The target is a DUF4440 domain-containing protein from Gammaproteobacteria, possibly one domain of a longer chain. Its site spans a helix, neighboring strands and a loop near the N-terminus.

Target sequence: MLEQAVYRIGANVQSNLQHAEQLLVLLQSAINQRNWSLFSSCFSEDAVLVNLFGQRLTGPAQLIDYQQQLIDRHQDRVWIYQLLHLQQLDLDTFLINAEQQWYQRGRQHKVGLSCTPLYVAKRQGEKWQICAGNML

Starting minibinder, 72 residues: MRSLSAFLDSDEPGAVAFATRRVFEEFQRRHPDVQVRLPREFGDFLRIQLETPDGRFFVVYVADDATAARLR

Computed backbone of the complex, before any changes:
């Protein structure tokens, strides 16, 4: 095997993209699979997010309850994140701007935009977790 | 070193790969059942999310010729 995918980009830039994308893919996977243990792992224990209706949600239990109710209303959707912008605020903190989109499995022409969240993620040991944001 | 095809067999969720355009196009040719989602320019890369037939996702950042030349 040849290392053809390796580029001489800054190690921090490549590492930052890997961590942010992994977090977003884990979050969308958790939502799509209704895997609430995985969903909870994407958020810090003290996470504070404001949902699409302006309600402040604190901690994984409230986030799960909200998210479950939302996806129950749209059961045939596959949710997918598009990373729009990544800014490292300090060594242990990302600002992530994304689009949460959806498509309907089996209806390939029906796609939509749910929201454009801004998430703050902090490093906790070896993983990154969302600790604040909006548009949940 | 892991090829793009090796990500299809990985159990690691959320894998992210970096590839040249040539490597990515060969991958697409070999794996027509992997769907391309949300292609979009992101900095000097084309960011692509790939969906496997069994519903897993991974992300690839593809360097065009100008970016690959600058990074060599």
């Amino acid at each position: 095997m040849l290392e053809q995918a390796v580029y001489r980009i800054g190690a921090n830039v490549q590492s930052n993209l890997q961590h942010a994308e992994q977090l977003l893919v884990l979050l969308q996977s958790a939502i799509n699979q209704r895997n609430w243990s995985l969903f909870s792992s994407c958020f810090s224990e003290d996470a504070v997010l404001v949902n699409l209706f302006g309600q402040r949600l604190t901690g994984p239990a409230q986030l799960i309850d909200y998210q479950q109710q939302l996806i129950d209303r749209h059961q045939d959707r596959v949710w997918i994140y598009q990373l729009l912008h990544l800014q490292q605020l300090d060594l242990d903190t990302f600002l992530i701007n994304a689009e949460q989109q959806w498509y309907q499995r089996g209806r390939q022409h029906k796609v939509g935009l749910s929201c454009t969240p801004l998430y703050v993620a902090k490093r906790q040991g070896e993983k990154w977790q969302i600790c604040a944001g909006n548009m949940l | 070193m892991r090829s793009l095809s090796a990500f299809l067999d990985s159990d690691e969720p959320g894998a992210v790969a970096f590839a040249t355009r040539r490597v990515f196009e060969e991958f697409q040719r070999r794996h027509p059942d992997v769907q391309v989602r949300l292609p979009r320019e992101f900095g000097d890369f084309l960011r692509i999310q790939l969906e496997t037939p069994d519903g897993r996702f991974f992300v690839v950042y593809v360097a065009d010729d100008a970016t690959a030349a600058r990074l060599r």

All structures and effects on binding here are computational predictions, not measurements. Each trial mutates the binder and is compared with the current lead, initially the starting design.

## Trial 1

Q: Binder Phe18 packs against target Tyr7, Ile9, Gln14 and Leu17. Gln49 touches target Ile80 and hydrogen-bonds to Gln28 and the Tyr81 backbone. What does F18L+Q49N do?

A: It is computed to be strongly unfavorable, leaving no reliable pose. Both side chains shrink and may lose reach, but this trial cannot separate them.

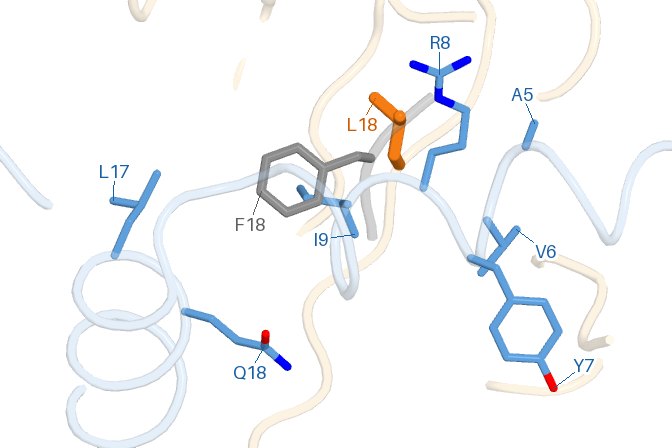
F18L near target Tyr7, Ile9 and Leu17, with the old side chain gray, the new one orange and target residues blue. These views use one predicted model apiece and draw its polar contacts as dashes; some don't hold up in repeat predictions, and the text doesn't count them.

## Trial 2

Q: Binder Phe45 grazes target Ile9, while Leu71 rests on target Tyr7 and Ile9 and shares a backbone hydrogen bond with Arg8. How does F45I+L71A fare?

A: The pair is computed to be very unfavorable, and the binder's placement becomes uncertain. Lost hydrophobic bulk could weaken either the interface or the binder's own fold.

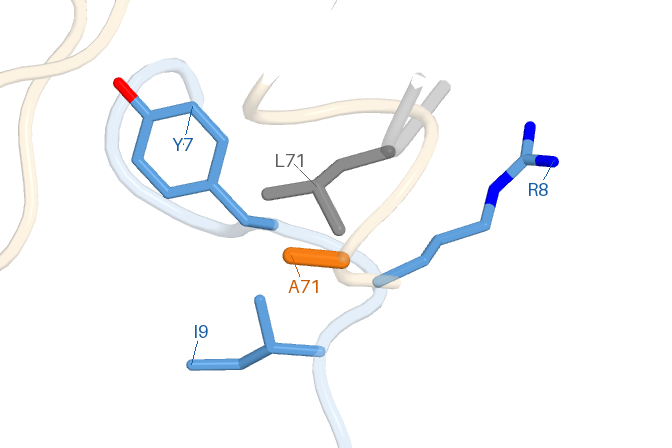
L71A beside target Tyr7, Arg8 and Ile9.

## Trial 3

Q: Binder Phe57 lies against target Ile80, and Ala63 against target Tyr7. What follows from F57Y+A63E?

A: The result is computed to be highly unfavorable, with no dependable pose. Both mutations add polar groups at packing contacts, where shedding water may be costly.

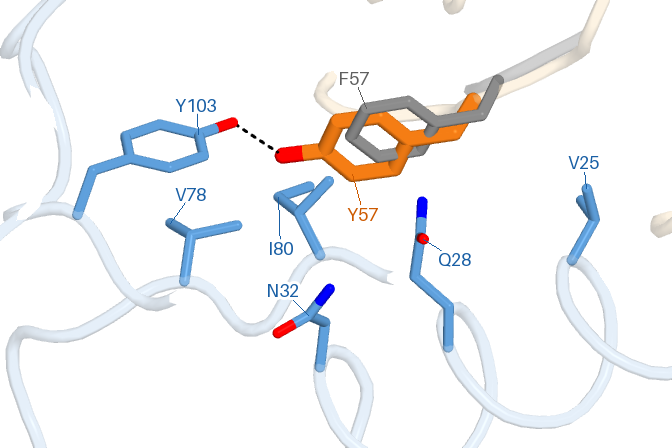
F57Y with target Gln28, Val78 and Ile80.

## Trial 4

Q: Binder Pro13 touches target Leu26 and hydrogen-bonds through its backbone to Gln22. Leu38 packs on target Ile80 and Gln82. What about P13I+L38V?

A: This is computed to be unfavorable. The binder shifts: Ile13 keeps the Leu26 contact but not the hydrogen bond, and Val38 only brushes target Gln82 and Lys110. Binder Arg37 and Gln49 also leave Ile80, which new hydrogen bonds elsewhere apparently cannot offset.

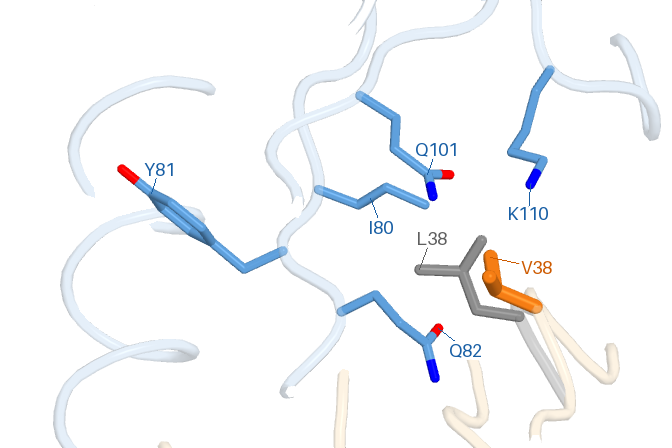
L38V near target Ile80, Gln82 and Lys110.

## Trial 5

Q: The backbone of binder Thr20 hydrogen-bonds to target Tyr7, and Arg40 lies along target Gln82 and Leu84. What is the effect of T20L+R40S?

A: It is computed to be sharply unfavorable, and no trustworthy pose emerges. Serine probably cannot span the gap that arginine does, though Leu20 may also contribute.

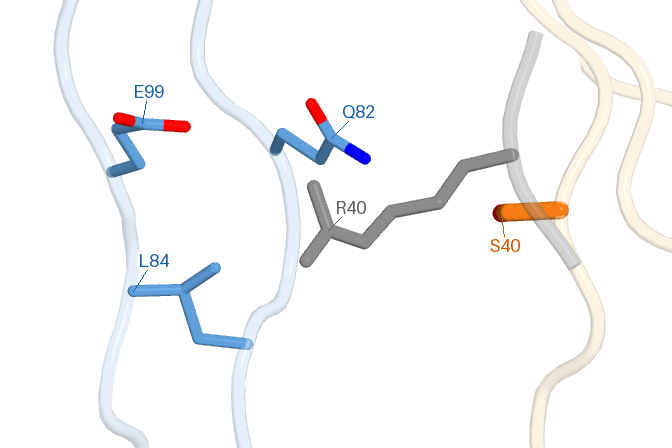
R40S with target Gln82, Leu84 and Glu99.

## Trial 6

Q: Binder Glu51 hydrogen-bonds to target Tyr103. Tyr61 packs on target Leu17 and Glu21 and hydrogen-bonds to the latter. How does E51K+Y61A compare?

A: Together they are computed to be very unfavorable, without a settled pose. Lysine brings positive charge near target Arg105, and alanine removes both ring and hydroxyl. Either could explain the loss.

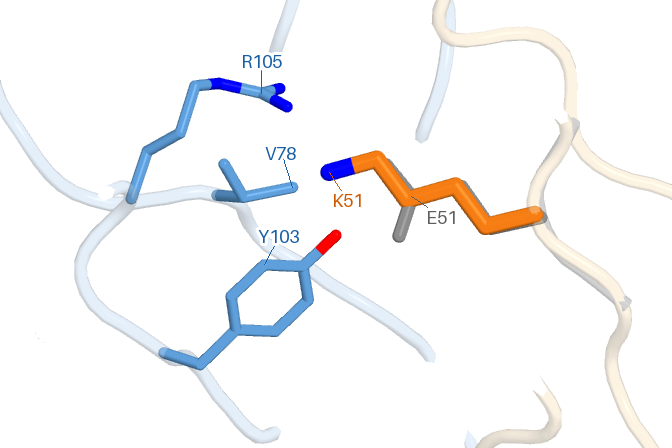
E51K near target Tyr103 and Arg105.

## Trial 7

Q: Binder Arg22 has no stable target contact, while Leu71 touches target Tyr7, Arg8 and Ile9. What does R22S+L71E do?

A: It is computed to be neutral, so the starting design stays. Neither new residue engages the target, and binder Val23 picks up target Ala5. Leu71 thus looks dispensable, which casts suspicion on F45I in trial 2.

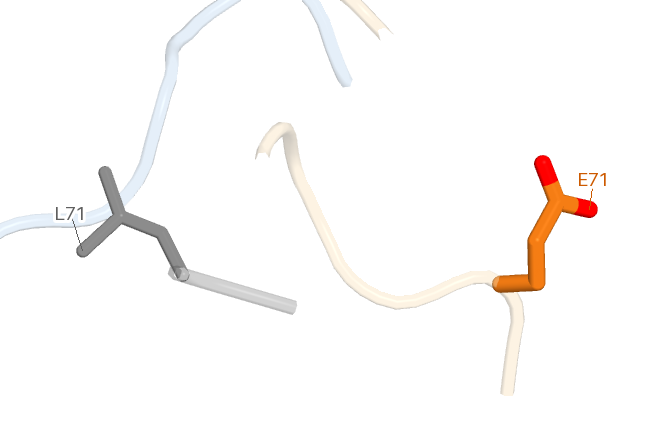
L71E, with no target residue close enough to be drawn.

## Trial 8

Q: Binder Arg37 packs against target Ile80 and Tyr103, and Gln49 contacts target Gln28, Ile80 and Tyr81. What comes of R37W+Q49N?

A: The pair is computed to be favorable and becomes the current lead. Trp37 covers target Val78, Ile80, Tyr103 and Gln108, while Asn49 keeps glutamine's partners. The pose shifts, giving binder Pro13 and Gly14 backbone hydrogen bonds to target Ser29 and Gln22, respectively.

A broad aromatic ring plausibly suits this largely hydrophobic patch, although neither mutation is tested alone. Because Q49N is tolerated here, F18L is the likelier cause of the loss in trial 1.

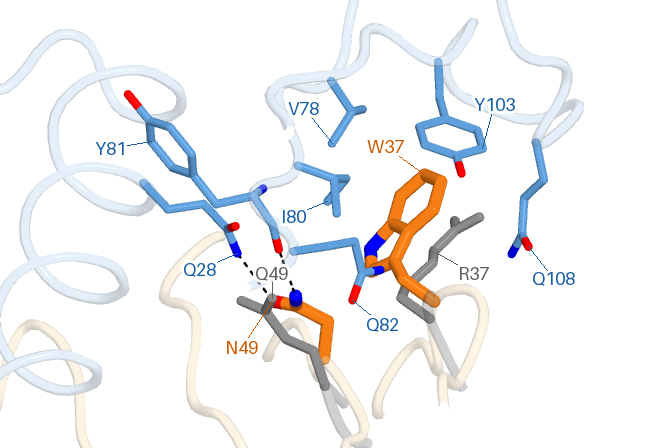
Q49N and R37W with target Gln28, Val78, Ile80, Tyr103 and Gln108.

## Trial 9

Q: Binder Phe18 now rests on target Ile9 and Gln18, and Phe42 on target Leu17 and Leu83. What does F18Y+F42H bring?

A: A strongly unfavorable change is computed. Tyr18 meets target Ile9, Gly10 and Val13, while His42 only skims Leu83. Both rings are more polar, probably a poor match for these aliphatic surfaces.

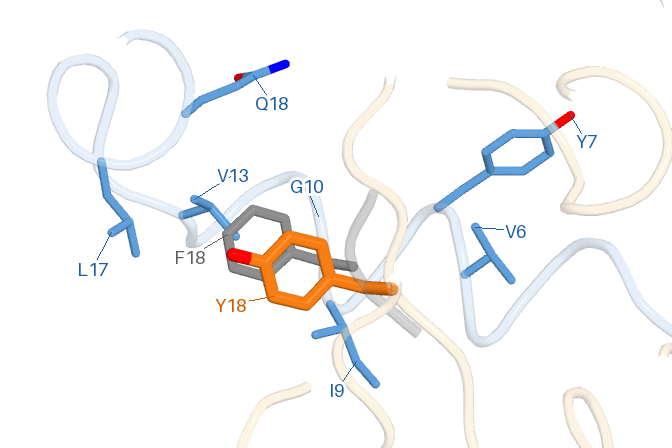
F18Y among target Ile9, Gly10, Val13 and Gln18.

## Trial 10

Q: Binder Phe18 contacts target Ile9 and Gln18, and the Gly55 backbone hydrogen-bonds to target Gln33. How does F18V+G55I fare?

A: It is computed to be highly unfavorable, and the pose is unresolved. Valine may be too short, or isoleucine may strain a backbone shape that glycine allows.

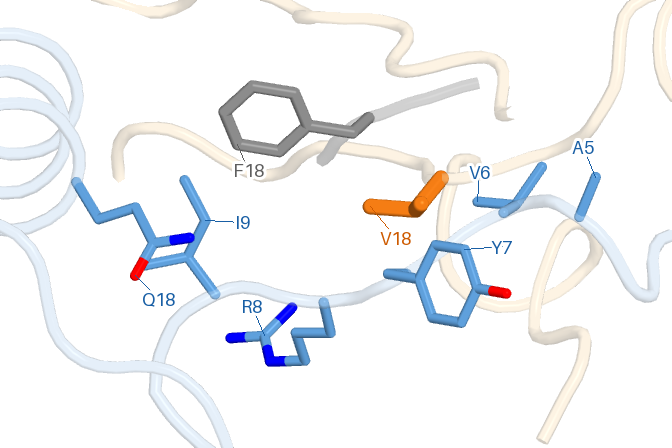
F18V near target Tyr7, Ile9 and Gln18.

## Trial 11

Q: Binder Val16 packs on target Glu21 and Gln22. Arg47 forms a salt bridge with Glu21 and hydrogen-bonds to target Gln82 and the Tyr81 backbone. What about V16T+R47V?

A: The combination is computed to be unfavorable. Thr16 retains only Glu21, and Val47 makes no lasting contact. The likely cost is losing arginine's link between the target's helix and strand.

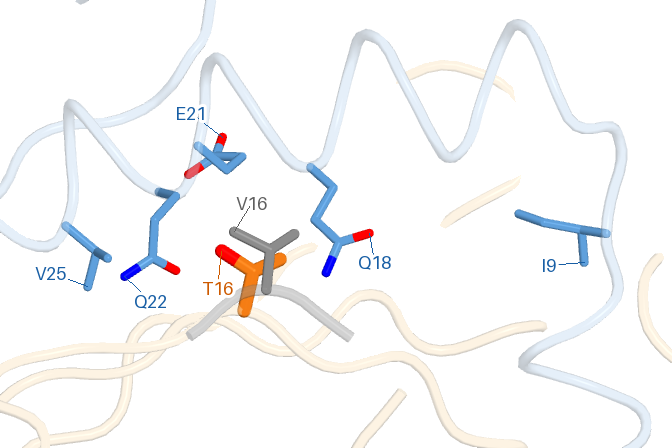
V16T beside target Glu21 and Gln22.

## Trial 12

Q: Binder Phe18 sits against target Ile9 and Gln18, while Phe27 grazes target Glu3. What follows from F18T+F27R?

A: The outcome is computed to be very unfavorable. Neither new residue holds a target contact, and the binder shifts, losing the Pro13 and Gly14 hydrogen bonds. Every Phe18 replacement so far accompanies a large loss, suggesting that phenylalanine fits best, though each comes with another mutation.

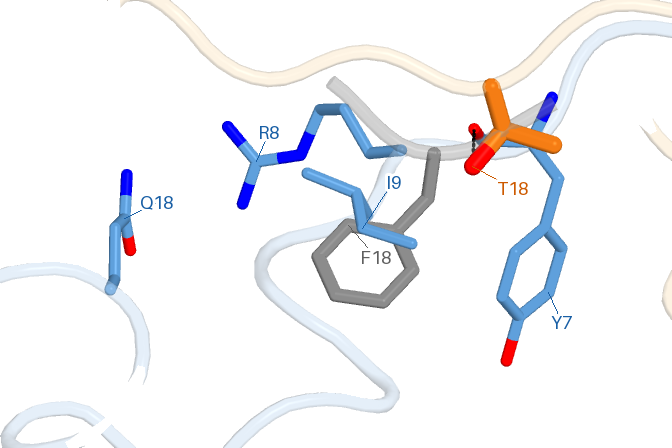
F18T with target Tyr7, Ile9 and Gln18.

## Trial 13

Q: Binder Ala17 has no consistent target contact. What does A17Y do?

A: It is computed to be favorable and is carried into the current lead. Tyr17 makes no steady contact either, but neighboring Val16 gains a backbone hydrogen bond to target Gln18. Direct contacts do not explain the gain; tyrosine may stabilize the binder's strand.

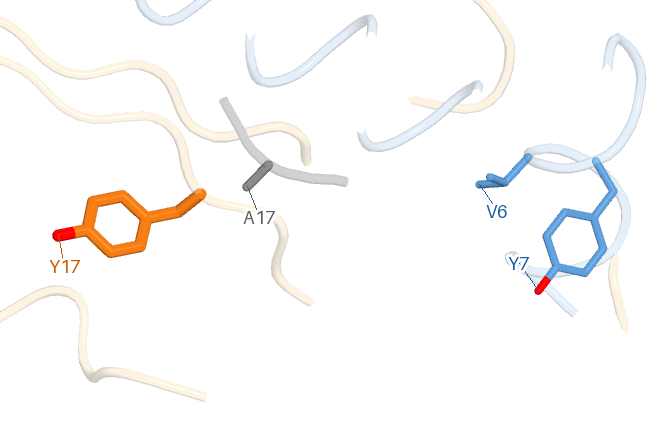
A17Y near target Val6 and Tyr7.

## Trial 14

Q: Binder Phe58 lightly touches target Val25. What is the effect of F58E?

A: This single mutation is computed to be strongly unfavorable. Glu58 still brushes Val25, but the binder moves and its Pro13 and Gly14 hydrogen bonds disappear. Phenylalanine probably supports the binder's core, where a charge would be disruptive.

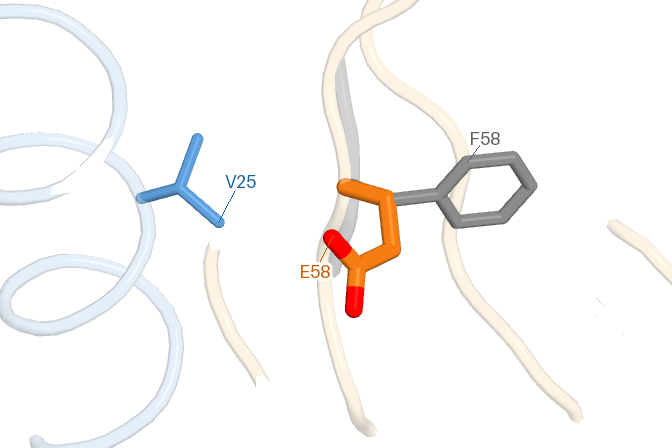
F58E beside target Val25.

## Trial 15

Q: Binder Gln35 makes glancing contact with target Gln108. How does Q35R compare?

A: It is computed to be neutral and is not kept. Arg35 packs on Gln108 and hydrogen-bonds to the backbone of target Arg105, but repulsion between the two arginines may cancel the benefit.

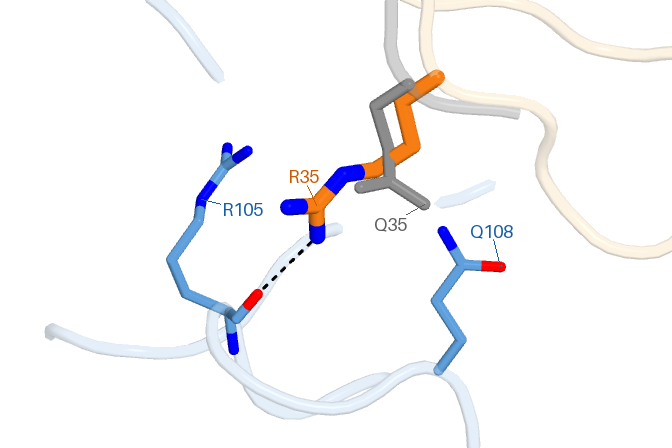
Q35R with target Arg105 and Gln108.

## Trial 16

Q: Binder Gln35 grazes target Gln108, and the Leu38 backbone hydrogen-bonds to target Gln82. What does Q35R+L38A do?

A: The pair is computed to be favorable and joins the current lead. Arg35 again sits by Gln108 and Arg105. Ala38 keeps the backbone bond and packs on target Tyr103, while binder Asn49 and Phe57 gain contact with target Ile80 and Val78, respectively.

Since Q35R alone is neutral, L38A probably drives the gain, at least alongside Arg35. A methyl group may let the strands settle closer than leucine or branched valine does.

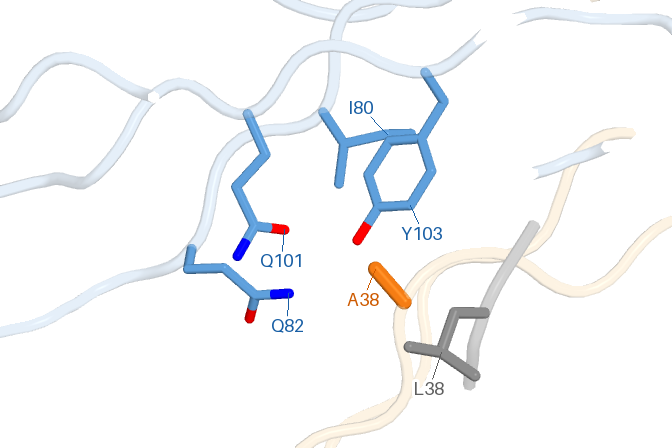
L38A with target Ile80, Gln82 and Tyr103.

## Trial 17

Q: Binder Ala15 only brushes target Gln22 and Val25. What comes of A15K?

A: It is computed to be unfavorable, so the current lead stands. Lys15 makes the same light contacts, which leaves the loss unexplained.

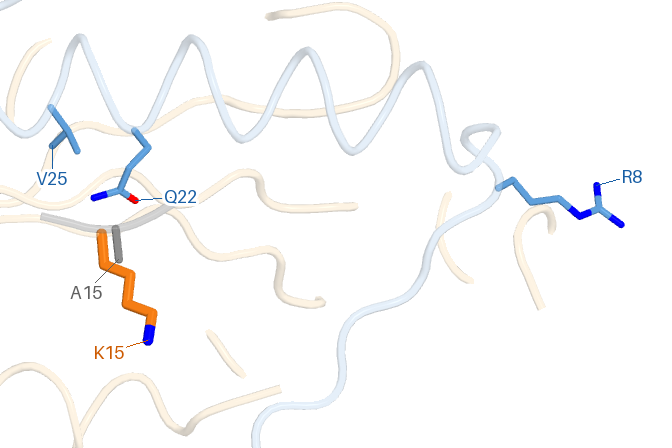
A15K near target Arg8, Gln22 and Val25.

## What this target wants

The best design is that of trial 16, carrying A17Y+Q35R+R37W+L38A+Q49N. It is computed to be far more favorable than the start, with a confidently predicted interface.

Final sequence: MRSLSAFLDSDEPGAVYFATRRVFEEFQRRHPDVRVWAPREFGDFLRINLETPDGRFFVVYVADDATAARLR

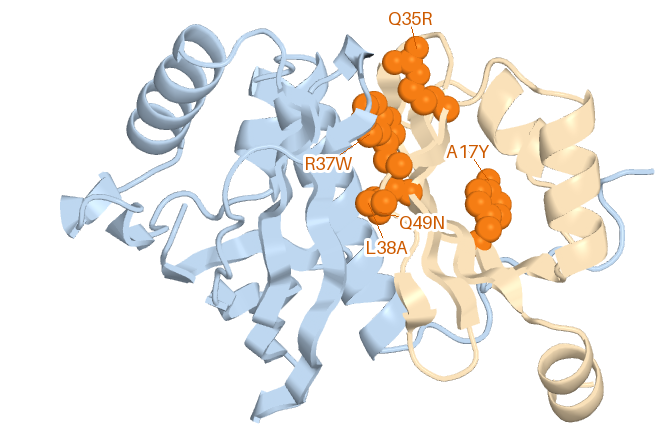
The final complex, with the target pale blue, the binder pale orange and mutated side chains as orange spheres.

The predictions favor aromatic cover for the target's Val78, Ile80 and Tyr103 patch, supplied by binder Trp37 and Phe57, with a small alanine at 38. They also favor phenylalanine at binder position 18, against target Ile9.

Polar partners complete the modelled interface. Binder Arg47 and Tyr61 engage target Glu21, Asn49 bonds to target Gln28, Glu51 pairs with target Arg105, and Arg40 lies along target Gln82. The backbones of binder Pro13, Gly14 and Gly55 bond to target Ser29, Gln22 and Gln33, respectively.

Away from the main contacts, the predictions favor tyrosine at binder position 17 and disfavor glutamate at 58 and lysine at 15. On the weaker evidence of paired mutations, they also argue against replacing Phe18, Phe42 or Phe45, shortening Arg40, Arg47 or Tyr61, and reversing the charge at 51.